The surface this nanobody covers belongs to a helix-turn-helix protein from an unclassified Bacillus. It takes in an exposed strand near the N-terminus, a largely hydrophobic patch between that strand and the neighboring helices, and the C-terminal tail. All the structures we will discuss are computed, so every effect on binding is a prediction rather than a measurement.

Here is the target: MGGDAVKLTLNVEKVKEYMKFKGWDERALAEEMGVSYEQVYRVFRGLRNPGNEFIAKILKTCAGADFEQLFIFDEVLPKGNDDSNINF

And here is the starting nanobody, our first lead: QVKLEESGGGSVQTGGSLRLTCAASGRTDSIYKMGWFRQAPGKEREFVSGIIWGSGRTGYADSVKGRFTISRDNAKNTVDLQMNSLKPEDTAIYYCAALVFETSGGELWLVLYWGQGTQVTVSS

Predicted complex (target, then binder):
Amino acid sequence: MGGDAVKLTLNVEKVKEYMKFKGWDERALAEEMGVSYEQVYRVFRGLRNPGNEFIAKILKTCAGADFEQLFIFDEVLPKGNDDSNINF
Amino acid sequence: QVKLEESGGGSVQTGGSLRLTCAASGRTDSIYKMGWFRQAPGKEREFVSGIIWGSGRTGYADSVKGRFTISRDNAKNTVDLQMNSLKPEDTAIYYCAALVFETSGGELWLVLYWGQGTQVTVSS
């Protein structure tokens, strides 16, 4: 690891809000991503954890969304200061 | 994994300009943010500027606002820091940083990567 790391989960509810904005159901999302409907189905129901390829495809397919909203931090970021992770 | 390489450092006189570039390679399809930090001798590493990859939203440390500009090139996976009106207190090693989404052990992580650093020296 090249530094600090923080555990995340995909915020499926926020992805669904973005899908609603785009007029997509889960099958349409899978088609836009180039993945199987079953993979979207399982990830969205917590039956499978998303892998690197799924995450990359979500980021590309949902590029119009605010990435900070699409993910939930499962633990507090390492305390250096509240603005230090990358101050933007 | 992601590898970051900085370039563009060097020596200039007060009031001069330099442009730093950071090139990301490897798994660059999952970058969340990139930015620049700096560390002067005997001091702690401090934030300089950053950019959120998806939105392009930028941020700056107060000490560099109005003088430094961060920009990205999505096609090249590079981030640039244009540094104008340089002062002796800007002298430091400048490090590129990236926050990258990664999966490991079935879990999702946001991982911070660093470049090797490039020296910037501003003389009076």

Numbering runs sequentially along each chain, without any antibody scheme.

## Variant 1

We begin with K33Y/F101I/W109F. In the binder's CDR1, K33 forms a salt bridge with target E68 and touches F88. In CDR3, F101 sits against target L8, I55, L59 and F71, and W109 lies along A5, V6 and K7. When these replacements are modeled, the complex is strongly destabilized. No reliable pose emerges, and we cannot separate the lost charge from the smaller hydrophobic side chains.

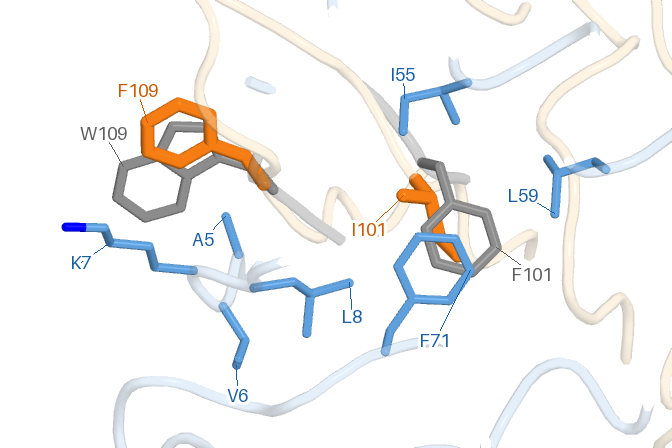
F101I and W109F are laid onto the earlier pose near target A5–L8, I55, L59 and F71, with old side chains gray, new ones orange and target residues blue. Only one of the repeated predictions is pictured each time, with dashes for its possible hydrogen bonds; a bond that most other predictions lack is treated as absent in the text.

## Variant 2

Next is T103S in CDR3, where the threonine touches target G51 and hydrogen-bonds with N52. With serine in place, the target is predicted to be engaged better than by the current lead. Serine gives up some bonding to N52 but reaches the backbone of P50, while binder F101 picks up target F67. Shedding the methyl group may let the hydroxyl settle closer to the target's loop. T103S is carried forward.

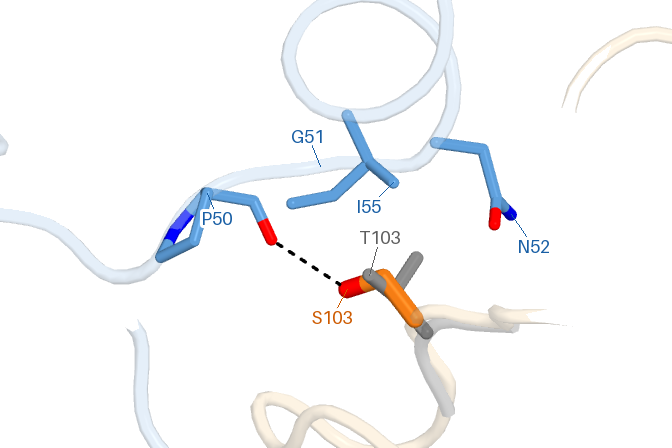
T103S is shown with target P50, G51, N52 and I55.

## Variant 3

L112D changes a CDR3 leucine that pairs backbones with target D4 and leans on D4 and I86. Carrying it, the binder is expected to bind far worse than the current lead. Its placement becomes uncertain, plausibly because a carboxylate replaces a hydrophobic contact right beside the acidic D4.

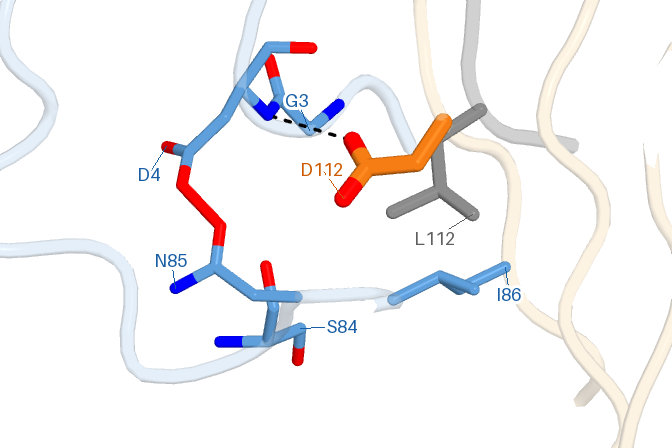
L112D is shown with target G3, D4 and S84–I86.

## Variant 4

Now consider D29K/E107Y/L110Y. Binder D29 touches target A56, E107 forms a salt bridge with K7, and L110 pairs backbones with V6 while contacting L8 and F73. When this set is modeled, the complex is severely destabilized. There is no dependable pose; the missing salt bridge or crowding at position 110 could each contribute.

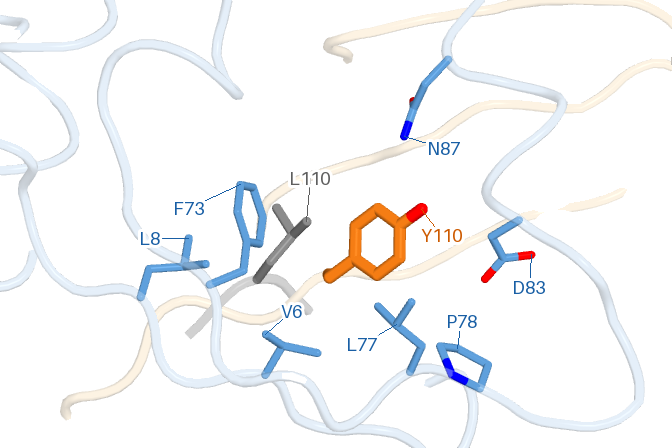
L110Y is shown among target residues including V6, L8 and F73.

## Variant 5

E102D shortens a CDR3 glutamate that only grazes target N52. With it in place, predicted engagement is far worse than the current lead's. The aspartate still grazes N52, and binder S103 and L110 gain contacts. In CDR1, however, R27 and D29 lose contact with target N52 and A56, and Y32 loses its hydrogen bond to E68. The cost seems to be indirect.

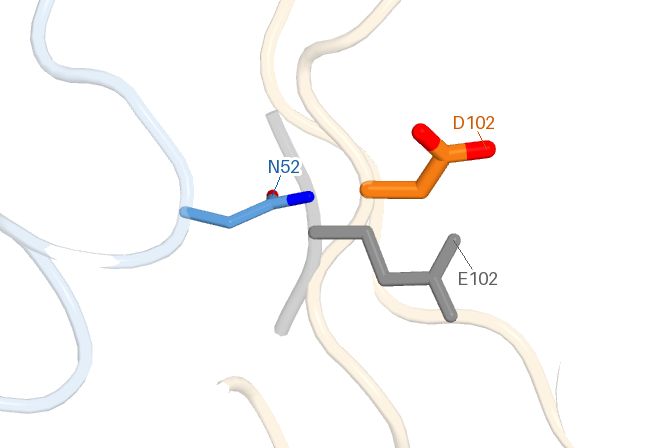
E102D is shown beside target N52.

## Variant 6

I51Q alters a CDR2 residue with no lasting target contact. Carrying it, the binder is predicted to bind much more weakly than the current lead. Glutamine makes no lasting contact either. Binder R57 gains a salt bridge to target D66, while R27 and S103 loosen their hold on N52. Perhaps the isoleucine supports the nanobody's own fold, though the contacts cannot tell us.

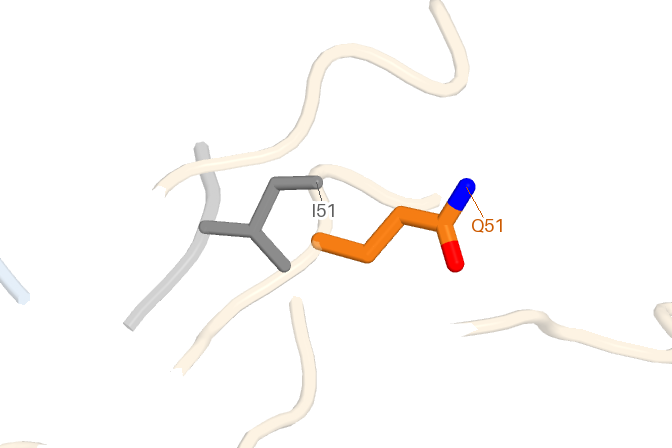
I51Q is shown with no target residue close enough to draw.

## Variant 7

We turn to K33T/S103N/L108F. Binder K33 touches target F88, and S103 contacts P50, G51 and N52. L108 pairs backbones with target L8 and nestles against L8, I55 and F71. When the trio is modeled, the complex is greatly destabilized. No clear pose remains. Larger side chains may crowd the two CDR3 sites, but no single replacement can be blamed.

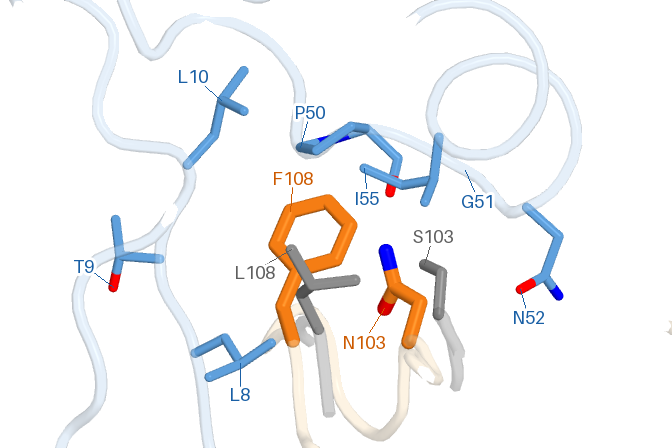
L108F and S103N are laid onto the earlier pose near target L8–L10, P50–N52 and I55.

## Variant 8

R27H replaces a CDR1 arginine that rests on target N52 and hydrogen-bonds to it. With histidine there, the target is predicted to be engaged less well than by the current lead. Histidine keeps no stable contact, probably for lack of reach, and binder D29 and F101 let go of target A56 and F67, respectively.

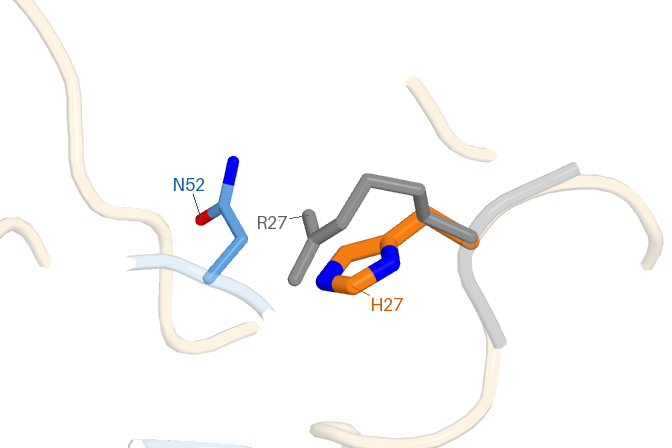
R27H is shown with target N52.

## Variant 9

G106H adds a side chain to a CDR3 glycine whose backbone hydrogen-bonds to target N49. Carrying it, the binder has far weaker predicted binding than the current lead. That bond survives, but binder R27 loses its hydrogen bond to target N52, and L110 loses F73. Glycine may permit a loop shape that histidine strains.

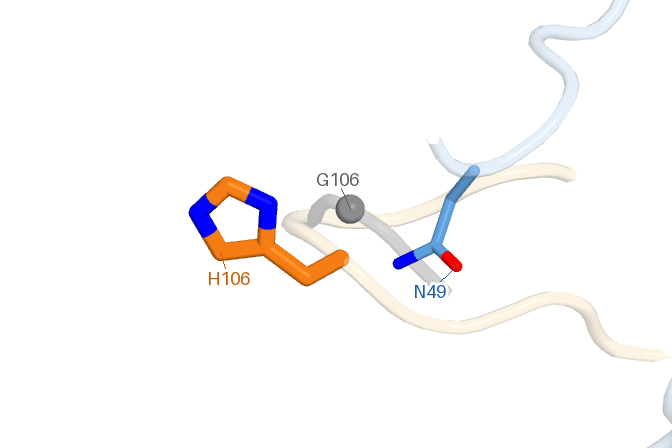
G106H is shown beside target N49.

## Variant 10

In R27L/S103R/L110I, binder R27 starts out bonded to target N52, S103 against P50 through N52, and L110 against V6, L8 and F73. When this combination is modeled, the complex is heavily destabilized. The binder finds no trustworthy position. Leucine cannot make R27's hydrogen bond, and arginine may overfill site 103, but these effects are not isolated.

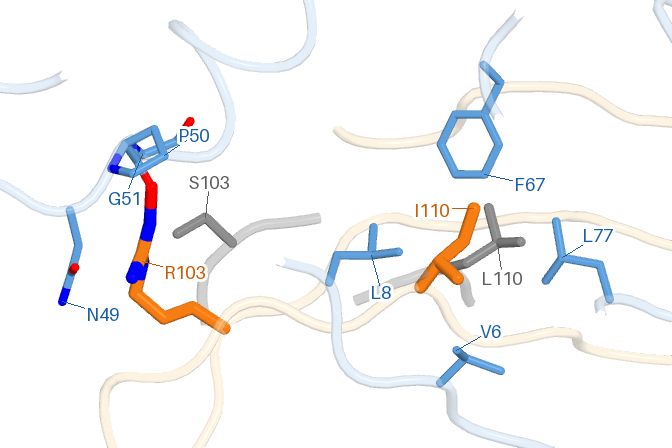
L110I and S103R are shown among target residues including V6, L8 and N49–G51.

## Variant 11

Next comes D29S/I51F/G54M. Binder D29 touches target A56, I51 has no persistent partner, and G54, in CDR2, skims A63 and F67. With these replacements, the target is predicted to be engaged far worse than by the current lead. Methionine reaches target L59 and K60, but serine only brushes A56 and phenylalanine only brushes F88. Binder R27 loses target N52, and Y32 loses its packing against E68, suggesting that CDR1 is unsettled.

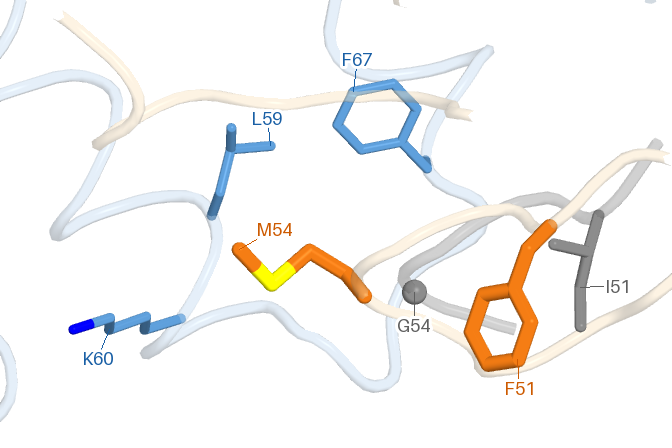
G54M and I51F are shown with target L59, K60 and F67.

## Variant 12

G54N alone changes that same binder glycine, lightly touching target A63 and F67. Carrying it, the binder is expected to bind better than the current lead. Asparagine hydrogen-bonds to the backbone of target A63 and A65 and rests against F67. A short amide seems well matched to a loop with exposed backbone. G54N joins T103S in the lead.

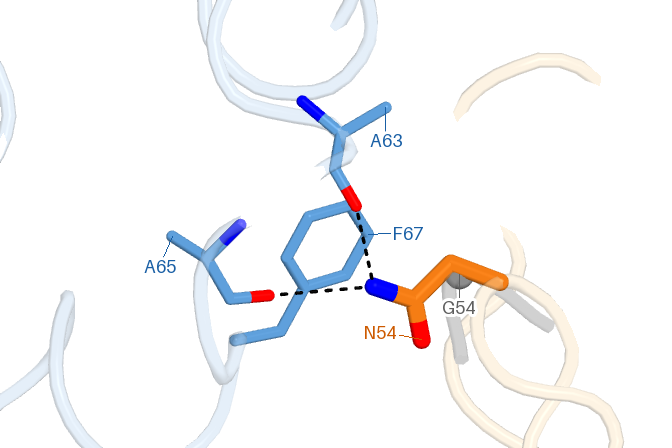
G54N is shown with target A63, A65 and F67.

## Variant 13

S103D replaces the binder serine that hydrogen-bonds to target P50 and N52. When it is modeled, the complex is sharply destabilized. No convincing pose is found. Aspartate normally cannot donate a side-chain hydrogen bond as serine does, and its charge probably sits poorly against a backbone carbonyl.

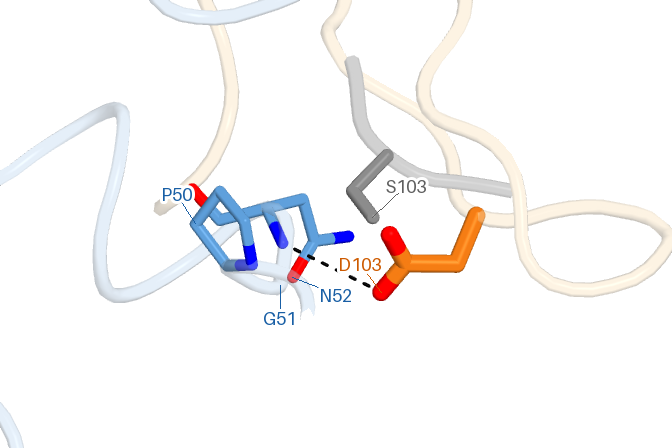
S103D is shown with target P50, G51 and N52.

## Variant 14

G50K changes a CDR2 glycine at the fringe of target F88. With lysine in place, the target is predicted to be engaged about as well as by the current lead. Lysine lies against F88, presumably through its aliphatic stem, yet the added contact brings no clear benefit. The lead keeps glycine.

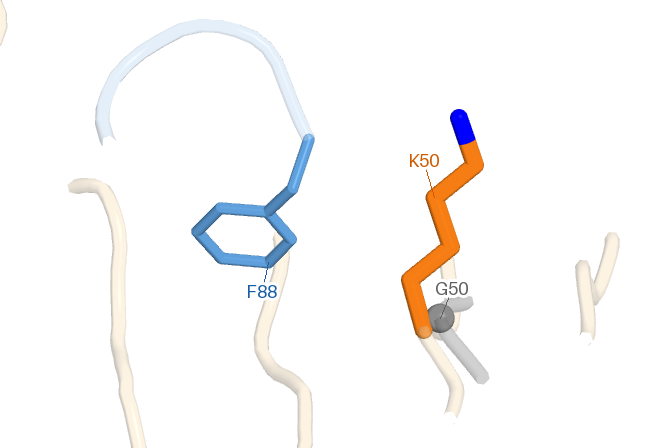
G50K is shown beside target F88.

## Variant 15

S103T restores the original threonine where the binder's serine meets target P50, G51 and N52. Carrying it, the binder is predicted to bind worse than the current lead. Threonine bonds to N52 but loses the backbone of P50. This mirrors variant 2 and again suggests that the methyl group gets in the way.

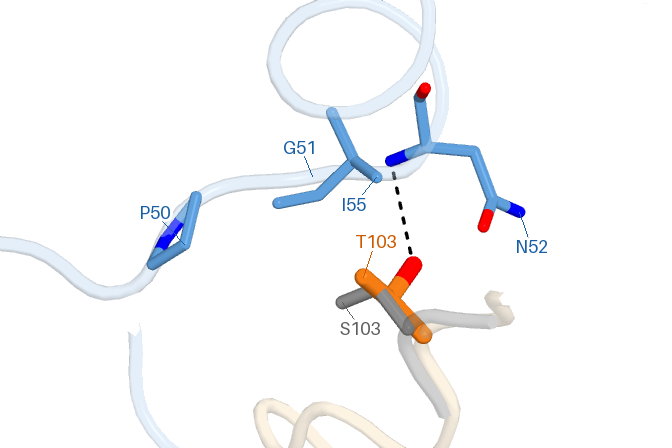
S103T is shown with target P50, G51, N52 and I55.

## Variant 16

L112I alters the binder leucine that touches target D4 and pairs with its backbone. When it is modeled, the complex is essentially unaffected. Isoleucine keeps both interactions. Alongside L112D, this suggests that hydrophobic character matters here more than branching. The lead retains leucine.

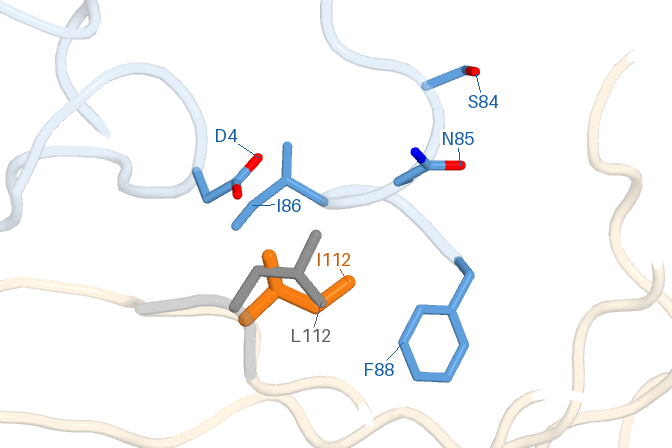
L112I is shown with target D4, S84–I86 and F88.

## Variant 17

Now take S30L/G50K/E102D. Binder S30, in CDR1, grazes target I55, A56 and L59, while G50 skims F88 and E102 skims N52. With these in place, the target is predicted to be engaged better than by the current lead.

Leucine settles against target N52, I55 and A56, lysine meets F88, and aspartate remains peripheral. Binder R27 trades its packing on target N52 for a salt bridge with E53, although D29 also comes close to that like charge. Binder F101 gains target I55 and loses F67, and S103 sits less snugly against N52.

Alone, G50K was neutral and E102D was very unfavorable in an earlier lead. Leucine covering the helix is therefore an appealing explanation, but S30L is never tested by itself. All three are carried forward.

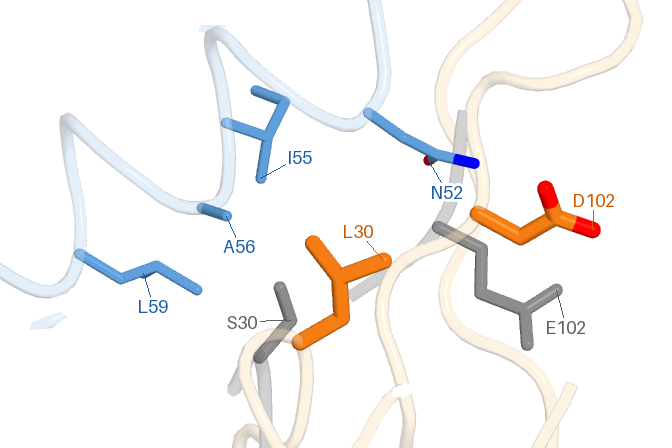
S30L and E102D are shown with target N52, I55, A56 and L59.

## Variant 18

L108D replaces the CDR3 leucine that pairs backbones with target L8 and contacts L8, T9, I55 and F71. Carrying it, the binder is expected to bind far worse than the current lead. The pose is no longer well defined, most likely because burying a charge in this hydrophobic patch is costly.

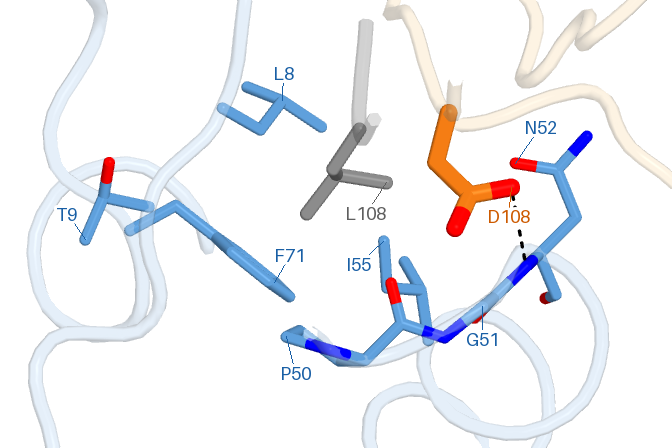
L108D is shown among target residues including L8, T9, I55 and F71.

## Variant 19

W109F shrinks the binder's aromatic side chain along target A5, V6 and K7. When it is modeled, the complex is about as stable as with the current lead. Phenylalanine keeps V6 and K7 but misses A5, and binder L108 loses target T9. The smaller ring apparently suffices, which points toward K33Y or F101I as the trouble in variant 1. The lead keeps tryptophan.

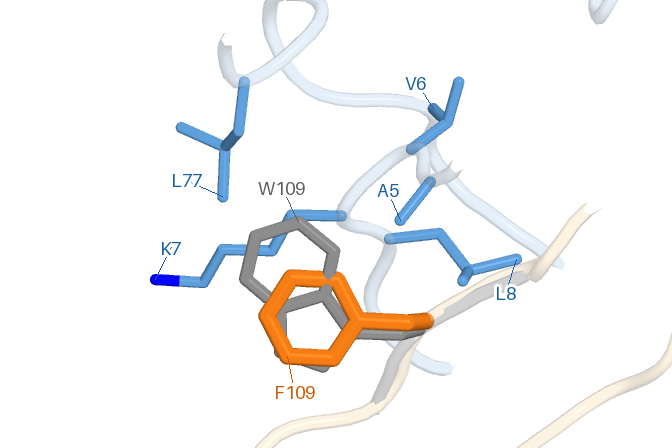
W109F is shown with target A5–L8 and L77.

## What this target wants

The best design is variant 17, which carries S30L/G50K/E102D/G54N/T103S relative to the start and is predicted to bind far better, with a confidently modeled interface.

Its sequence is: QVKLEESGGGSVQTGGSLRLTCAASGRTDLIYKMGWFRQAPGKEREFVSKIIWNSGRTGYADSVKGRFTISRDNAKNTVDLQMNSLKPEDTAIYYCAALVFDSSGGELWLVLYWGQGTQVTVSS

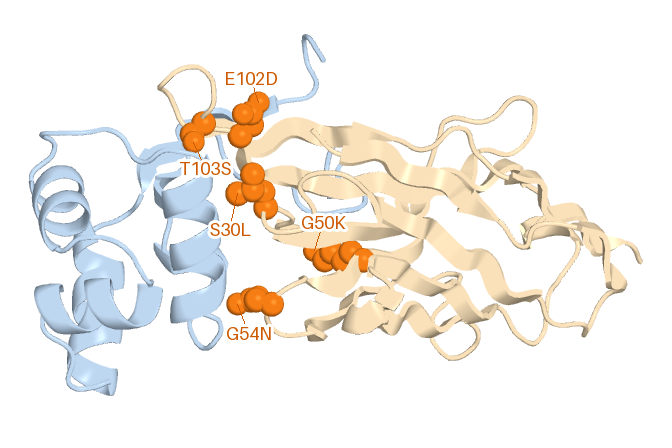
The final complex shows the target in pale blue, the binder in pale orange and side chains that differ from the start as orange spheres.

The predictions favor a CDR3 that runs along the target's N-terminal strand, with binder L108, L110 and L112 pairing backbones with target L8, V6 and D4. Binder F101, L108 and L110 cover the hydrophobic patch of target L8, I55, L59, F71 and F73, and E107 pairs with target K7. There is some latitude: binder position 109 accepts tryptophan or phenylalanine, and 112 accepts leucine or isoleucine.

Around that core, the models favor a small hydroxyl at binder position 103 for target P50 through N52, glycine at 106, a long basic side chain at 27, and asparagine at 54 for the backbone of target A63 and A65. Leucine at binder position 30 covers the target's helix, and lysine at 50 joins the residues around target F88, though these and D102 improve the prediction only as a set, as far as we have tested.

The predictions argue against aspartate at binder positions 103, 108 and 112. They also urge caution with binder I51, E102 and G106, where a single replacement can be costly even though the side chain has little or no contact with the target.